# Minibinder design against a Bacillota DUF1667 domain-containing protein

Target, the DUF1667 protein (possibly a single domain): MQERYITCILCPQGCNLKVQIDDGKIVSVKNNGCEKGPGYANDEVFHPTRVLTTTVRIRKAKLPLLPVRTKRPIPKGKIFEAMKVLAGIEVEAPVTVGQVIYSNILDTGVDVVATRDMN

Starting 94-residue minibinder: SDYYEYFKDMNEKEKEKFLDKMEKWLDENGEEFEDMDIEEIQEFFVELMAHFAGNEKIFERFIKLIKRFAEKFGDDEDIMEFIMIMMMNIERLR

The predicted pose of the binder on its target:
Amino acid sequence: MQERYITCILCPQGCNLKVQIDDGKIVSVKNNGCEKGPGYANDEVFHPTRVLTTTVRIRKAKLPLLPVRTKRPIPKGKIFEAMKVLAGIEVEAPVTVGQVIYSNILDTGVDVVATRDMN
Amino acid sequence: SDYYEYFKDMNEKEKEKFLDKMEKWLDENGEEFEDMDIEEIQEFFVELMAHFAGNEKIFERFIKLIKRFAEKFGDDEDIMEFIMIMMMNIERLR
Repeated sequence: MQERYITCILCPQGCNLKVQIDDGKIVSVKNNGCEKGPGYANDEVFHPTRVLTTTVRIRKAKLPLLPVRTKRPIPKGKIFEAMKVLAGIEVEAPVTVGQVIYSNILDTGVDVVATRDMN
Repeated sequence: SDYYEYFKDMNEKEKEKFLDKMEKWLDENGEEFEDMDIEEIQEFFVELMAHFAGNEKIFERFIKLIKRFAEKFGDDEDIMEFIMIMMMNIERLR
């Protein structure tokens, strides 16, 4: 049996969930301050997501690289593949903050957007 | 944050001086990075990379700074993942 402590961020309480895992399955979740805690623990253990923050190449700009990020978190297991996709693209200035640089990265439904204006 | 405005007018000598300060700060204050938000760290380094990639001499020093950061904080899983992403991006640029 494995134990894992996960901080639930669904509310300001920040409950430190005690998650017990046996044979690859969650067998108990304790210390949740609300009924959403157990579902949060399951998602964090089995379906973690993260925002990808990186750069892409840009031409006709004052800088050679444009900072970008995924607009929302994407599955953690897709982060390196998404980075490889973005490393192969090049955009052209001008670019405005929030502009979609790459649509629906790896079929996640998430766009990659510029985090700054670039001229 | 306002990193673009801070770096946009730096010349090569100012960038070198900034890197000198960063290297010294990293050696002296590494424990303070343990309390930093990973998203702030990511934003900082991405902006630095964007501004420094246009000068080969400065960019090589930036790469050395990233490696020193990895040596010091590589035990943190989230930091190490970000460092690997940074290094992959750097390899594509070279």

The target site combined a strand (Thr53 to Arg57), a nonpolar helix face (Ile79, Phe80, Met83, Ala87) and a second nonpolar patch (Leu63, Pro64, Leu65, Pro67), bordered by Lys76 and Arg116. Binder helix 5 lay against the helix face, helix 3 covered the second patch, and both reached the strand.

All structures and binding effects here were computed, not measured. Each variant was built on the current lead, initially the starting design. Edited residues belong to the binder, and their contact partners to the target.

## 1. Gln42Tyr + Gly54Ala + Phe82Ala

Gln42 rested against target Thr53, while Gly54 and Phe82 only grazed Pro64 and Thr53, respectively. Predicted binding went down, and the edits were dropped. No reliable pose emerged, so contacts could not explain the loss.

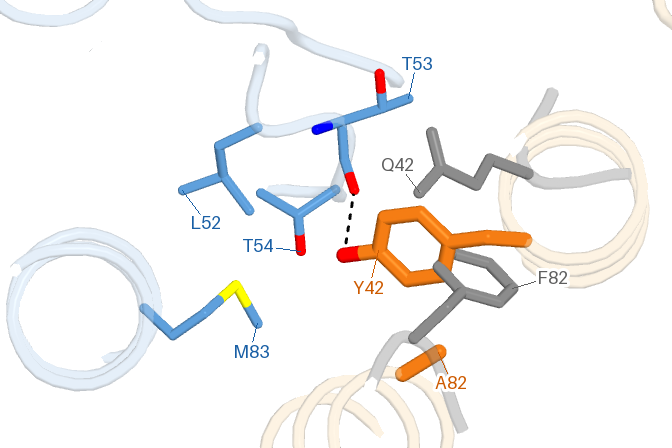
Gln42Tyr + Phe82Ala near target Thr53 and Thr54, with old side chains gray, new ones orange and target residues blue. Each close-up shows one of several predicted models, with close polar atoms joined by dashes; only those that persist from model to model count as bonds in the text.

## 2. Met49Leu + Ala50Trp + Glu81Asp

Met49 touched target Leu65, Ala50 sat against Leu65 and Pro67, and Glu81 met Lys76. This variant was predicted to engage the target less tightly than the current lead and was set aside. Its placement was uncertain. Tryptophan may have been too bulky for position 50, though that edit was not tested alone.

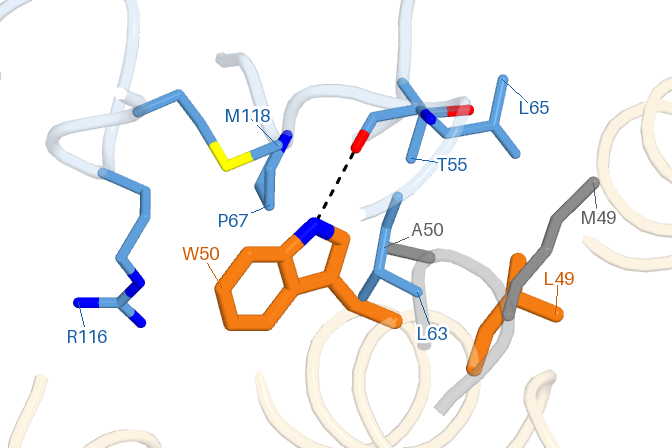
Ala50Trp + Met49Leu beside target Leu65 and Pro67.

## 3. Glu47Ala + Ala50Arg + Ile85Gln

Glu47 formed a salt bridge with target Arg116, Ala50 touched Leu65 and Pro67, and Ile85 nestled among Leu52, Ile79 and Met83. The result was a far weaker predicted binder than the current lead and was discarded. No dependable pose was found, but putting charged or polar groups on both nonpolar patches was plausibly costly.

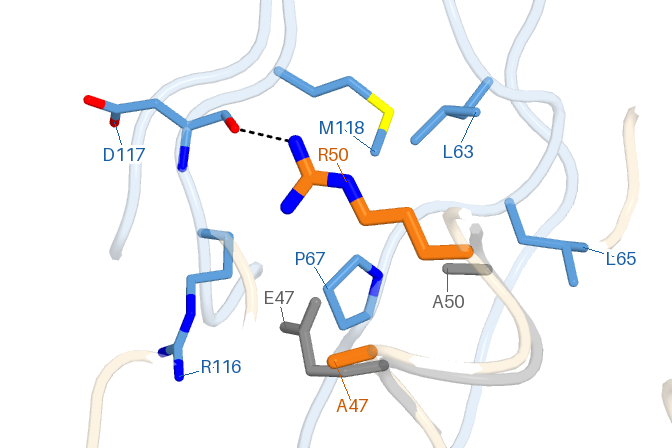
Ala50Arg + Glu47Ala with target Leu65, Pro67 and Arg116.

## 4. Asn89Asp + Arg92Lys

On helix 5, Asn89 hydrogen-bonded to target Thr54 and Thr55, while Arg92 touched Ala87 and bonded through its own backbone to Arg57. The prediction placed this variant above the current lead, and both edits were carried forward.

Asp89 kept the threonine bonds, settled against both residues and added a bond to the Thr55 backbone. Lys92 also bonded to that backbone and lay against Arg57, Leu65 and Ala87. A carboxylate accepts hydrogen bonds and lysine donates them, so the pair probably complemented the strand's polar groups.

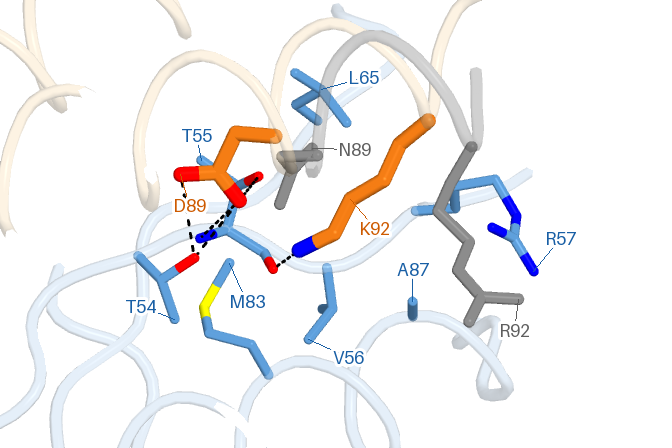
Asn89Asp + Arg92Lys with target Thr54, Thr55, Arg57 and Ala87.

## 5. Asp78Trp + Ile85Leu

Asp78 made a salt bridge with target Arg50, and Ile85 contacted Leu52, Ile79 and Met83. Binding was expected to be far looser than the current lead's, so neither edit was kept. Without a trustworthy pose, the cause stayed open: tryptophan removed a charge, and leucine's different branching may have fitted poorly.

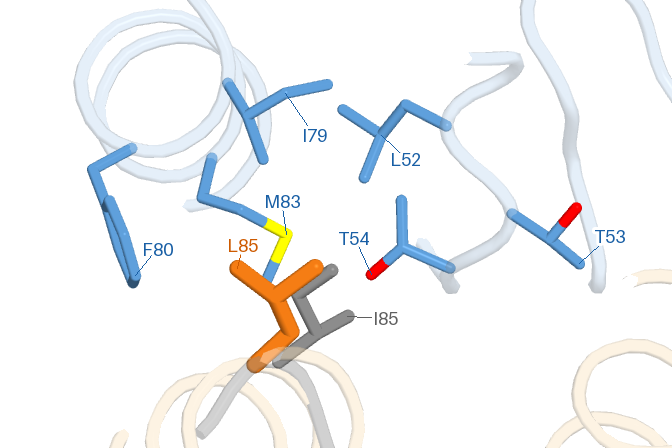
Ile85Leu among target Leu52, Ile79 and Met83.

## 6. Gly54Tyr + Asp89Met

Gly54 skimmed target Pro64, and Asp89 hydrogen-bonded to Thr54 and Thr55. Computed binding fell, leaving the current lead in place. Tyr54 reached Leu63 and Pro64, and Met89 touched Thr55 and Met83. However, position 89 lost its hydrogen bonds, and binder Lys92 lost its bond to the Thr55 backbone. The added nonpolar contact apparently could not compensate.

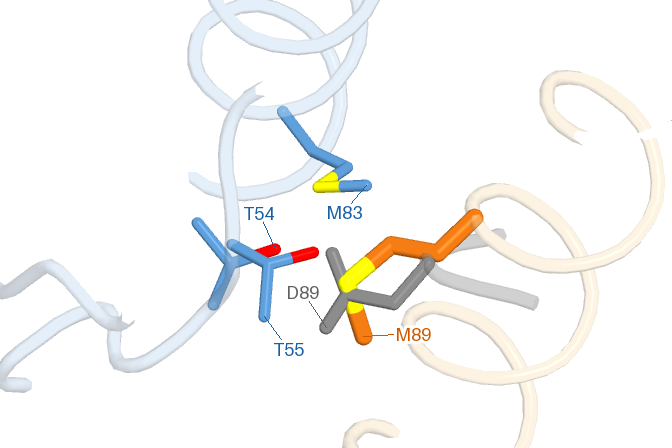
Asp89Met beside target Thr54, Thr55 and Met83.

## 7. Asp35Lys + Gln42Asn

Asp35, on helix 2, had no lasting target contact, and Gln42 now only brushed Val51 and Thr53. This variant was modelled as engaging the target more tightly than the current lead and replaced it.

Asn42 lay against Thr53 and Thr54 and hydrogen-bonded to the Thr54 backbone. Binder Ile38 gained contact with Thr53 and Glu39 paired with Arg69, while Val46 left the strand. The shorter amide may have suited the strand better, although Lys35, still off the interface, could have contributed indirectly.

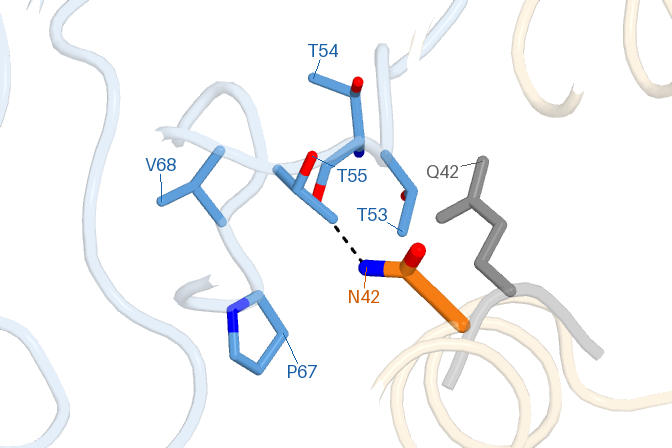
Gln42Asn near target Thr53 and Thr54, with the old binder laid onto the new pose.

## 8. Tyr4Glu + Glu43Gln + Ile85Pro

Tyr4 lightly touched target Lys62 and Leu63, Glu43 paired with Arg116, and Ile85 contacted Leu52, Thr54, Ile79 and Met83. The variant came out as a much weaker predicted binder than the current lead and was dropped. It could not be placed reliably. Proline lacks a backbone amide hydrogen and may have distorted helix 5, compounding the loss of Glu43's charge.

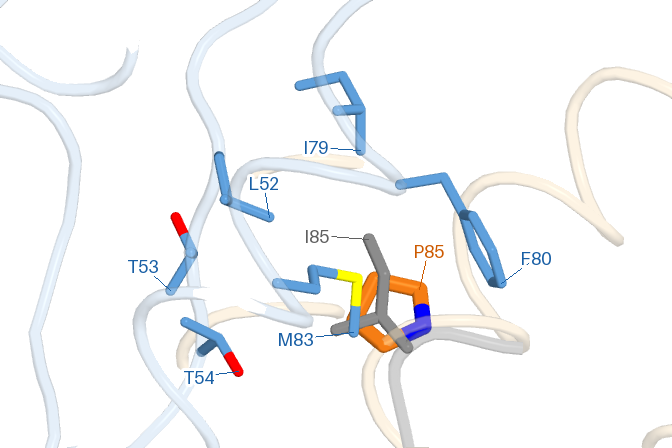
Ile85Pro with target Leu52, Thr54, Ile79 and Met83.

## 9. Val46Thr + Ala50Val + Leu93Val

Val46 lay on target Leu65 and Pro67, Ala50 on Pro64, and Leu93, in the binder's tail, on Pro64 and Leu65. The calculation put this variant above the current lead, and all three edits were retained.

Thr46 met Thr53, Val50 covered Leu65 and Pro67, and Val93 stayed on Leu65. Binder Met49 also regained Leu65, though Glu39 lost its bridge to Arg69. Helix 3 seemed to seat better with threonine toward the polar strand and valine on the nonpolar patch, but no single edit could be credited.

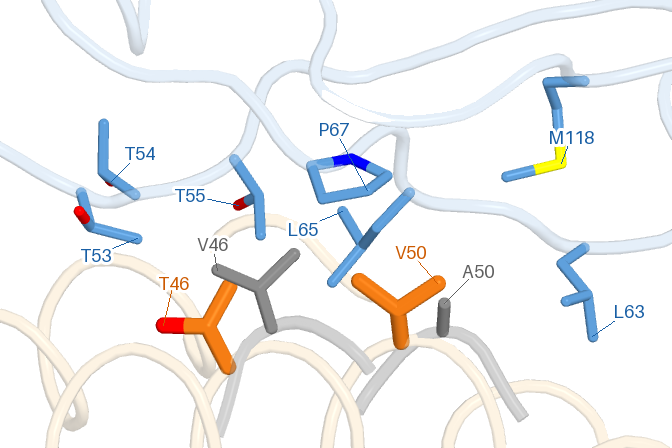
Val46Thr + Ala50Val near target Thr53, Leu65 and Pro67, with the old binder laid onto the new pose.

## 10. Asn42Asp + Glu91Tyr + Val93Ser

Asn42 now bonded to the backbone of target Thr53, Glu91 grazed Arg57, and Val93 touched Leu65. Much looser binding was expected, and the current lead stood. Asp42 traded its backbone bond for a salt bridge with Arg50, Tyr91 found no stable partner, and Ser93 remained on Leu65. Losing that bond and setting a hydroxyl against leucine may both have hurt.

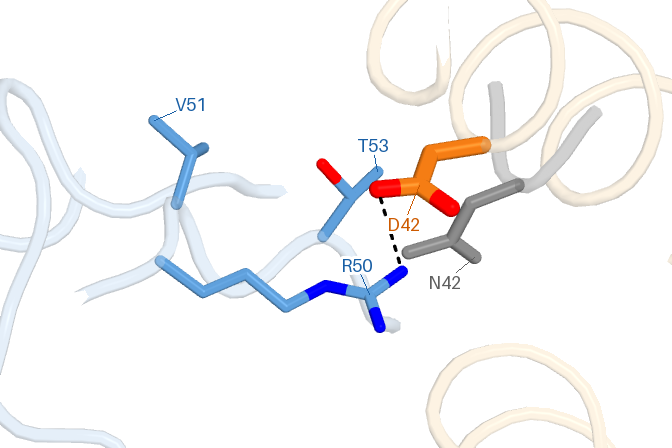
Asn42Asp with target Arg50, Val51 and Thr53.

## 11. Gly54Asn + Ile85Met + Asp89Glu

Gly54 brushed target Leu63 and Pro64, Ile85 met Leu52, Ile79 and Met83, and Asp89 bonded to Thr54 and Thr55. Predicted binding declined, and the variant was not kept. Asn54 stayed peripheral and Glu89 preserved the hydrogen bonds, while Met85 exchanged Leu52 for Phe80. The longer side chains at 85 and 89 perhaps fitted less snugly.

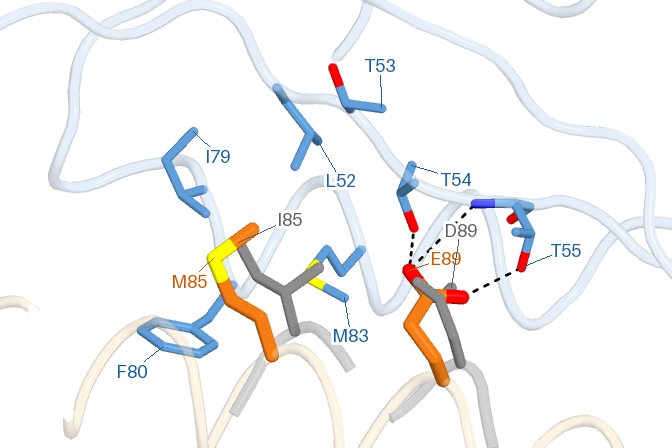
Asp89Glu + Ile85Met with target Leu52, Thr54, Thr55 and Phe80.

## 12. Asp9Lys + Glu39Asp

Asp9, in a loop, had no persistent target contact, and Glu39 scarcely reached Val51. The variant was predicted to engage the target about as tightly as the current lead, which stayed. Neither new residue held a contact, suggesting that these positions mattered little here.

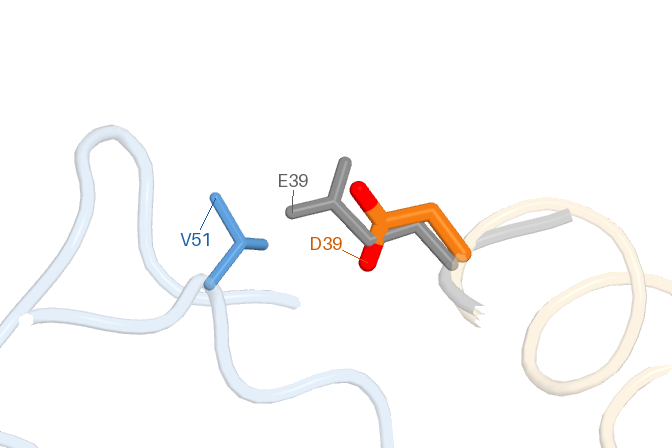
Glu39Asp near target Val51.

## 13. Glu47Ala + Ala53Phe + Glu56Pro

Glu47 paired with target Arg116, Ala53 touched Pro64, and Glu56, on helix 4, was off the interface. The predicted binder was comparable to the current lead and was not adopted. Ala47 lost the salt bridge, Phe53 stayed on Pro64, and Pro56 had no partner. Binder Tyr4, Val50 and His51 gained contact with Leu63, so the bridge was probably either dispensable or offset.

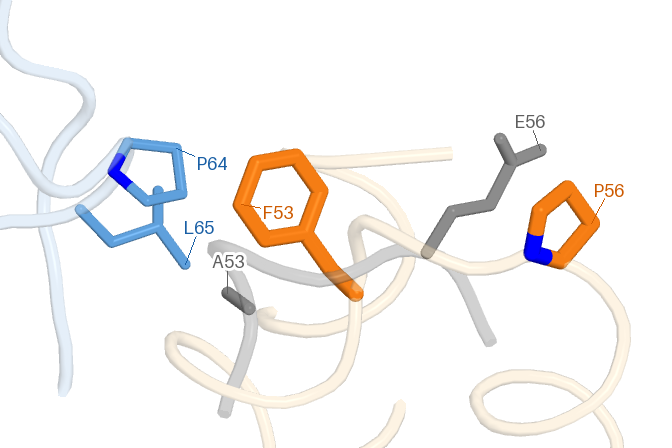
Ala53Phe + Glu56Pro with target Pro64 and Leu65.

## 14. Glu39Gln + Glu91Asn

Glu39 and Glu91 made only glancing contact with target Val51 and Arg57, respectively. Modelling placed the variant level with the current lead, which was retained. Gln39 settled against Val51 and Asn91 remained marginal, so neither negative charge appeared essential.

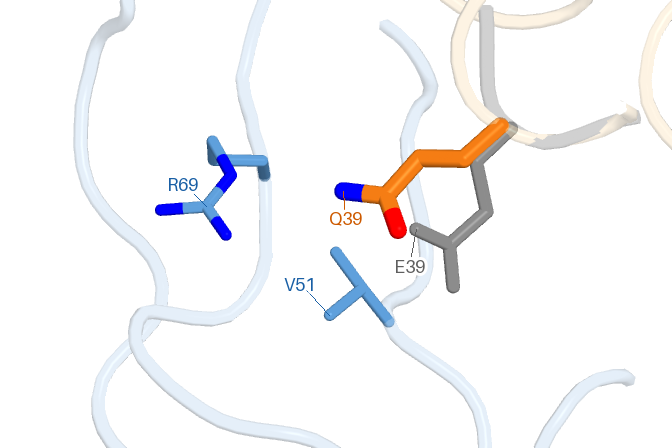
Glu39Gln with target Val51 and Arg69.

## 15. Glu81Asp + Lys92Gln

Glu81 paired with target Lys76 and touched Phe80. Lys92 bonded to the Thr55 backbone and lay along Arg57, Leu65 and Ala87. Binding was expected to be far looser than the current lead's, and the edits were discarded. Asp81 kept both partners, whereas Gln92 bonded to Thr55 but lost the other contacts. Hydrogen bonding alone may have been insufficient at 92, though shortening residue 81 could also have mattered.

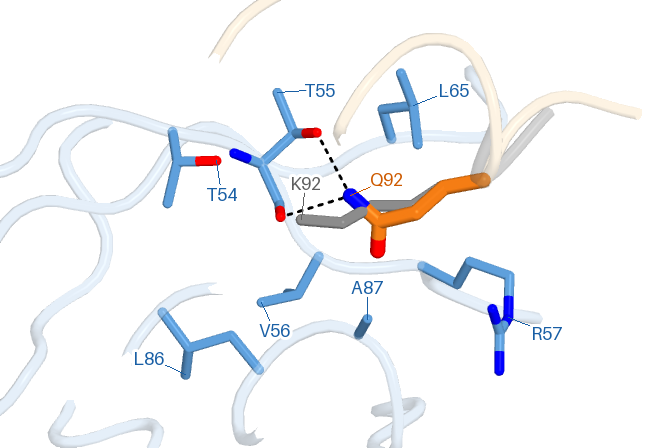
Lys92Gln with target Thr55, Arg57, Leu65 and Ala87.

## 16. Glu91Phe + Lys92Ala

Glu91 skimmed target Arg57, while Lys92 spanned Thr55, Arg57, Leu65 and Ala87. Computed binding dropped sharply, so the current lead remained. Phe91 held no contact, Ala92 hardly reached the target, and binder Asp89 lost its bond to the Thr55 backbone. Since position 91 had tolerated asparagine, removing the lysine seemed the likelier cause.

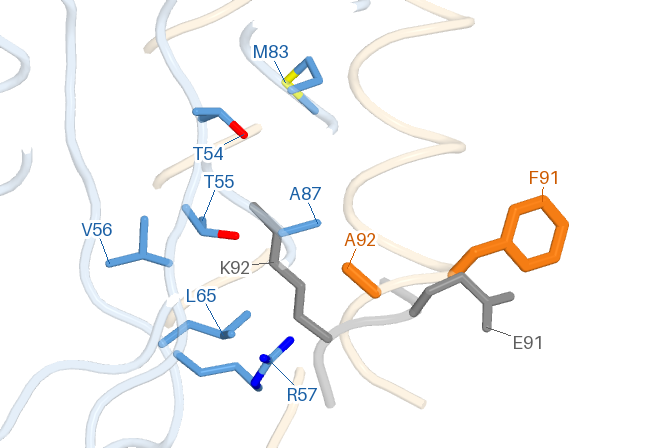
Lys92Ala + Glu91Phe near target Thr55, Arg57 and Ala87.

## 17. Ile85His + Lys92Arg

Ile85 sat among target Leu52, Ile79 and Met83, and Lys92 contacted the strand, Leu65 and Ala87. The variant was predicted to engage the target far less tightly than the current lead and was dropped. His85 gave up Leu52 for Phe80. Arg92 hydrogen-bonded extensively but left Leu65, and binder Asp89 lost its bonds to Thr55. Arginine may have competed with Asp89, while histidine brought polarity to a nonpolar site.

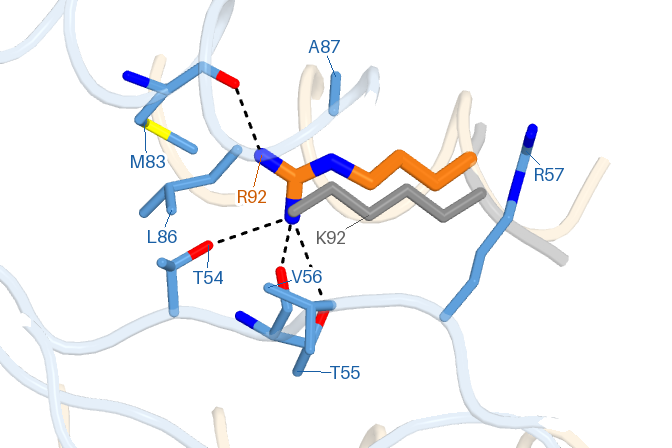
Lys92Arg with target Thr54, Thr55, Met83 and Ala87.

## 18. Glu39Ser + Lys92Tyr

Glu39 grazed target Val51, and Lys92 linked the strand with Leu65 and Ala87. This was a much weaker predicted binder than the current lead and went no further. Ser39 had no stable partner, Tyr92 kept only Ala87, and binder Glu81 lost its Lys76 salt bridge. Given the earlier tolerance at 39, tyrosine's failure to hold the strand was probably responsible.

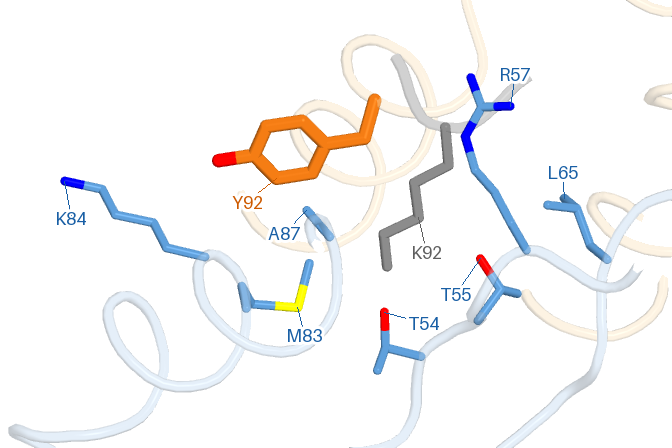
Lys92Tyr near target Thr55, Arg57, Leu65 and Ala87.

## 19. Glu81Met + Asp89Arg

Glu81 contacted target Lys76 and Phe80, and Asp89 bonded to Thr54 and Thr55. The prediction put the variant far below the current lead, and it was rejected. Met81 made broader contact but could form no salt bridge. Arg89 still bonded to Thr55, yet brought positive charge near target Arg57, and binder Lys92 lost its Thr55 bond. Charge repulsion was a plausible contributor.

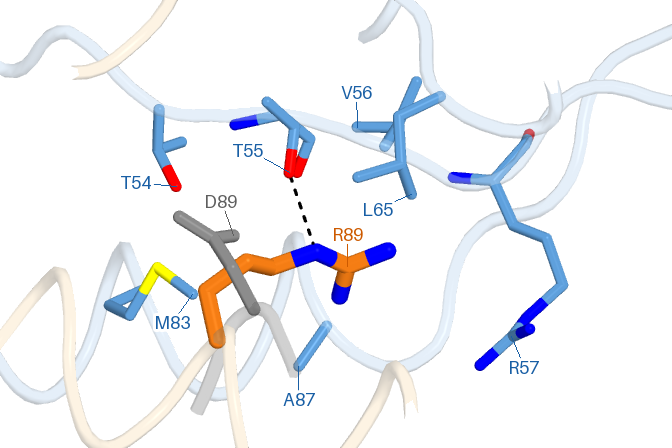
Asp89Arg with target Thr55, Val56, Arg57 and Met83.

## Final design

Variant 9 was the best overall, with far better predicted binding than the start and a confidently modelled interface. It carried Asp35Lys + Gln42Asn + Val46Thr + Ala50Val + Asn89Asp + Arg92Lys + Leu93Val.

Final sequence: SDYYEYFKDMNEKEKEKFLDKMEKWLDENGEEFEKMDIEEINEFFTELMVHFAGNEKIFERFIKLIKRFAEKFGDDEDIMEFIMIMMMDIEKVR

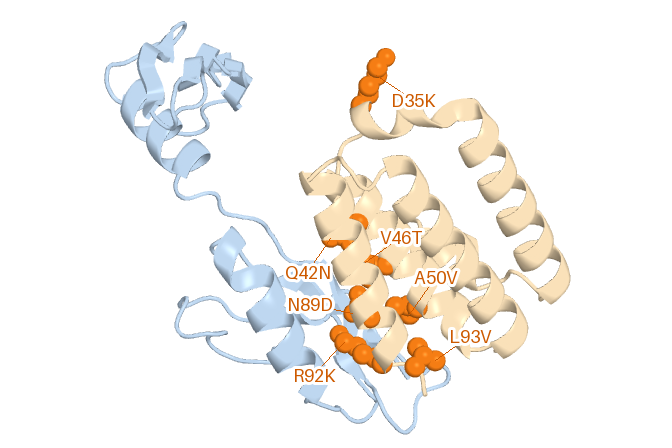
The final complex, with the target pale blue, the binder pale orange and side chains that differ from the start as orange spheres.

## What the target wanted from a binder

Because edits came in groups, these preferences remained inferences. The predictions most consistently favored binder Asp89 and Lys92 against the target strand: a short acidic acceptor for Thr54 and Thr55, and a slender donor that bonded to the Thr55 backbone while lying along Arg57, Leu65 and Ala87. They also favored nonpolar, branched Ile85 against target Leu52, Ile79 and Met83. Binder Met84 and Met88, never edited, covered target Phe80, while binder Glu77 and Glu81 paired with Lys76.

On helix 3, the favored set was a short amide at 42 for the strand backbone, threonine at 46, and nonpolar Met49 and Val50 on target Leu65, joined by Val93 from the binder's tail. Binder positions 9, 39, 47, 53, 56 and 91 each accepted at least one change.

The predictions argued against replacing binder Ile85, Asp89 or Lys92, since every variant that did so fared worse, even with similar side chains. Variants with tryptophan or arginine at 50, tyrosine or aspartate at 42, or a replacement for Glu81 were also disfavored.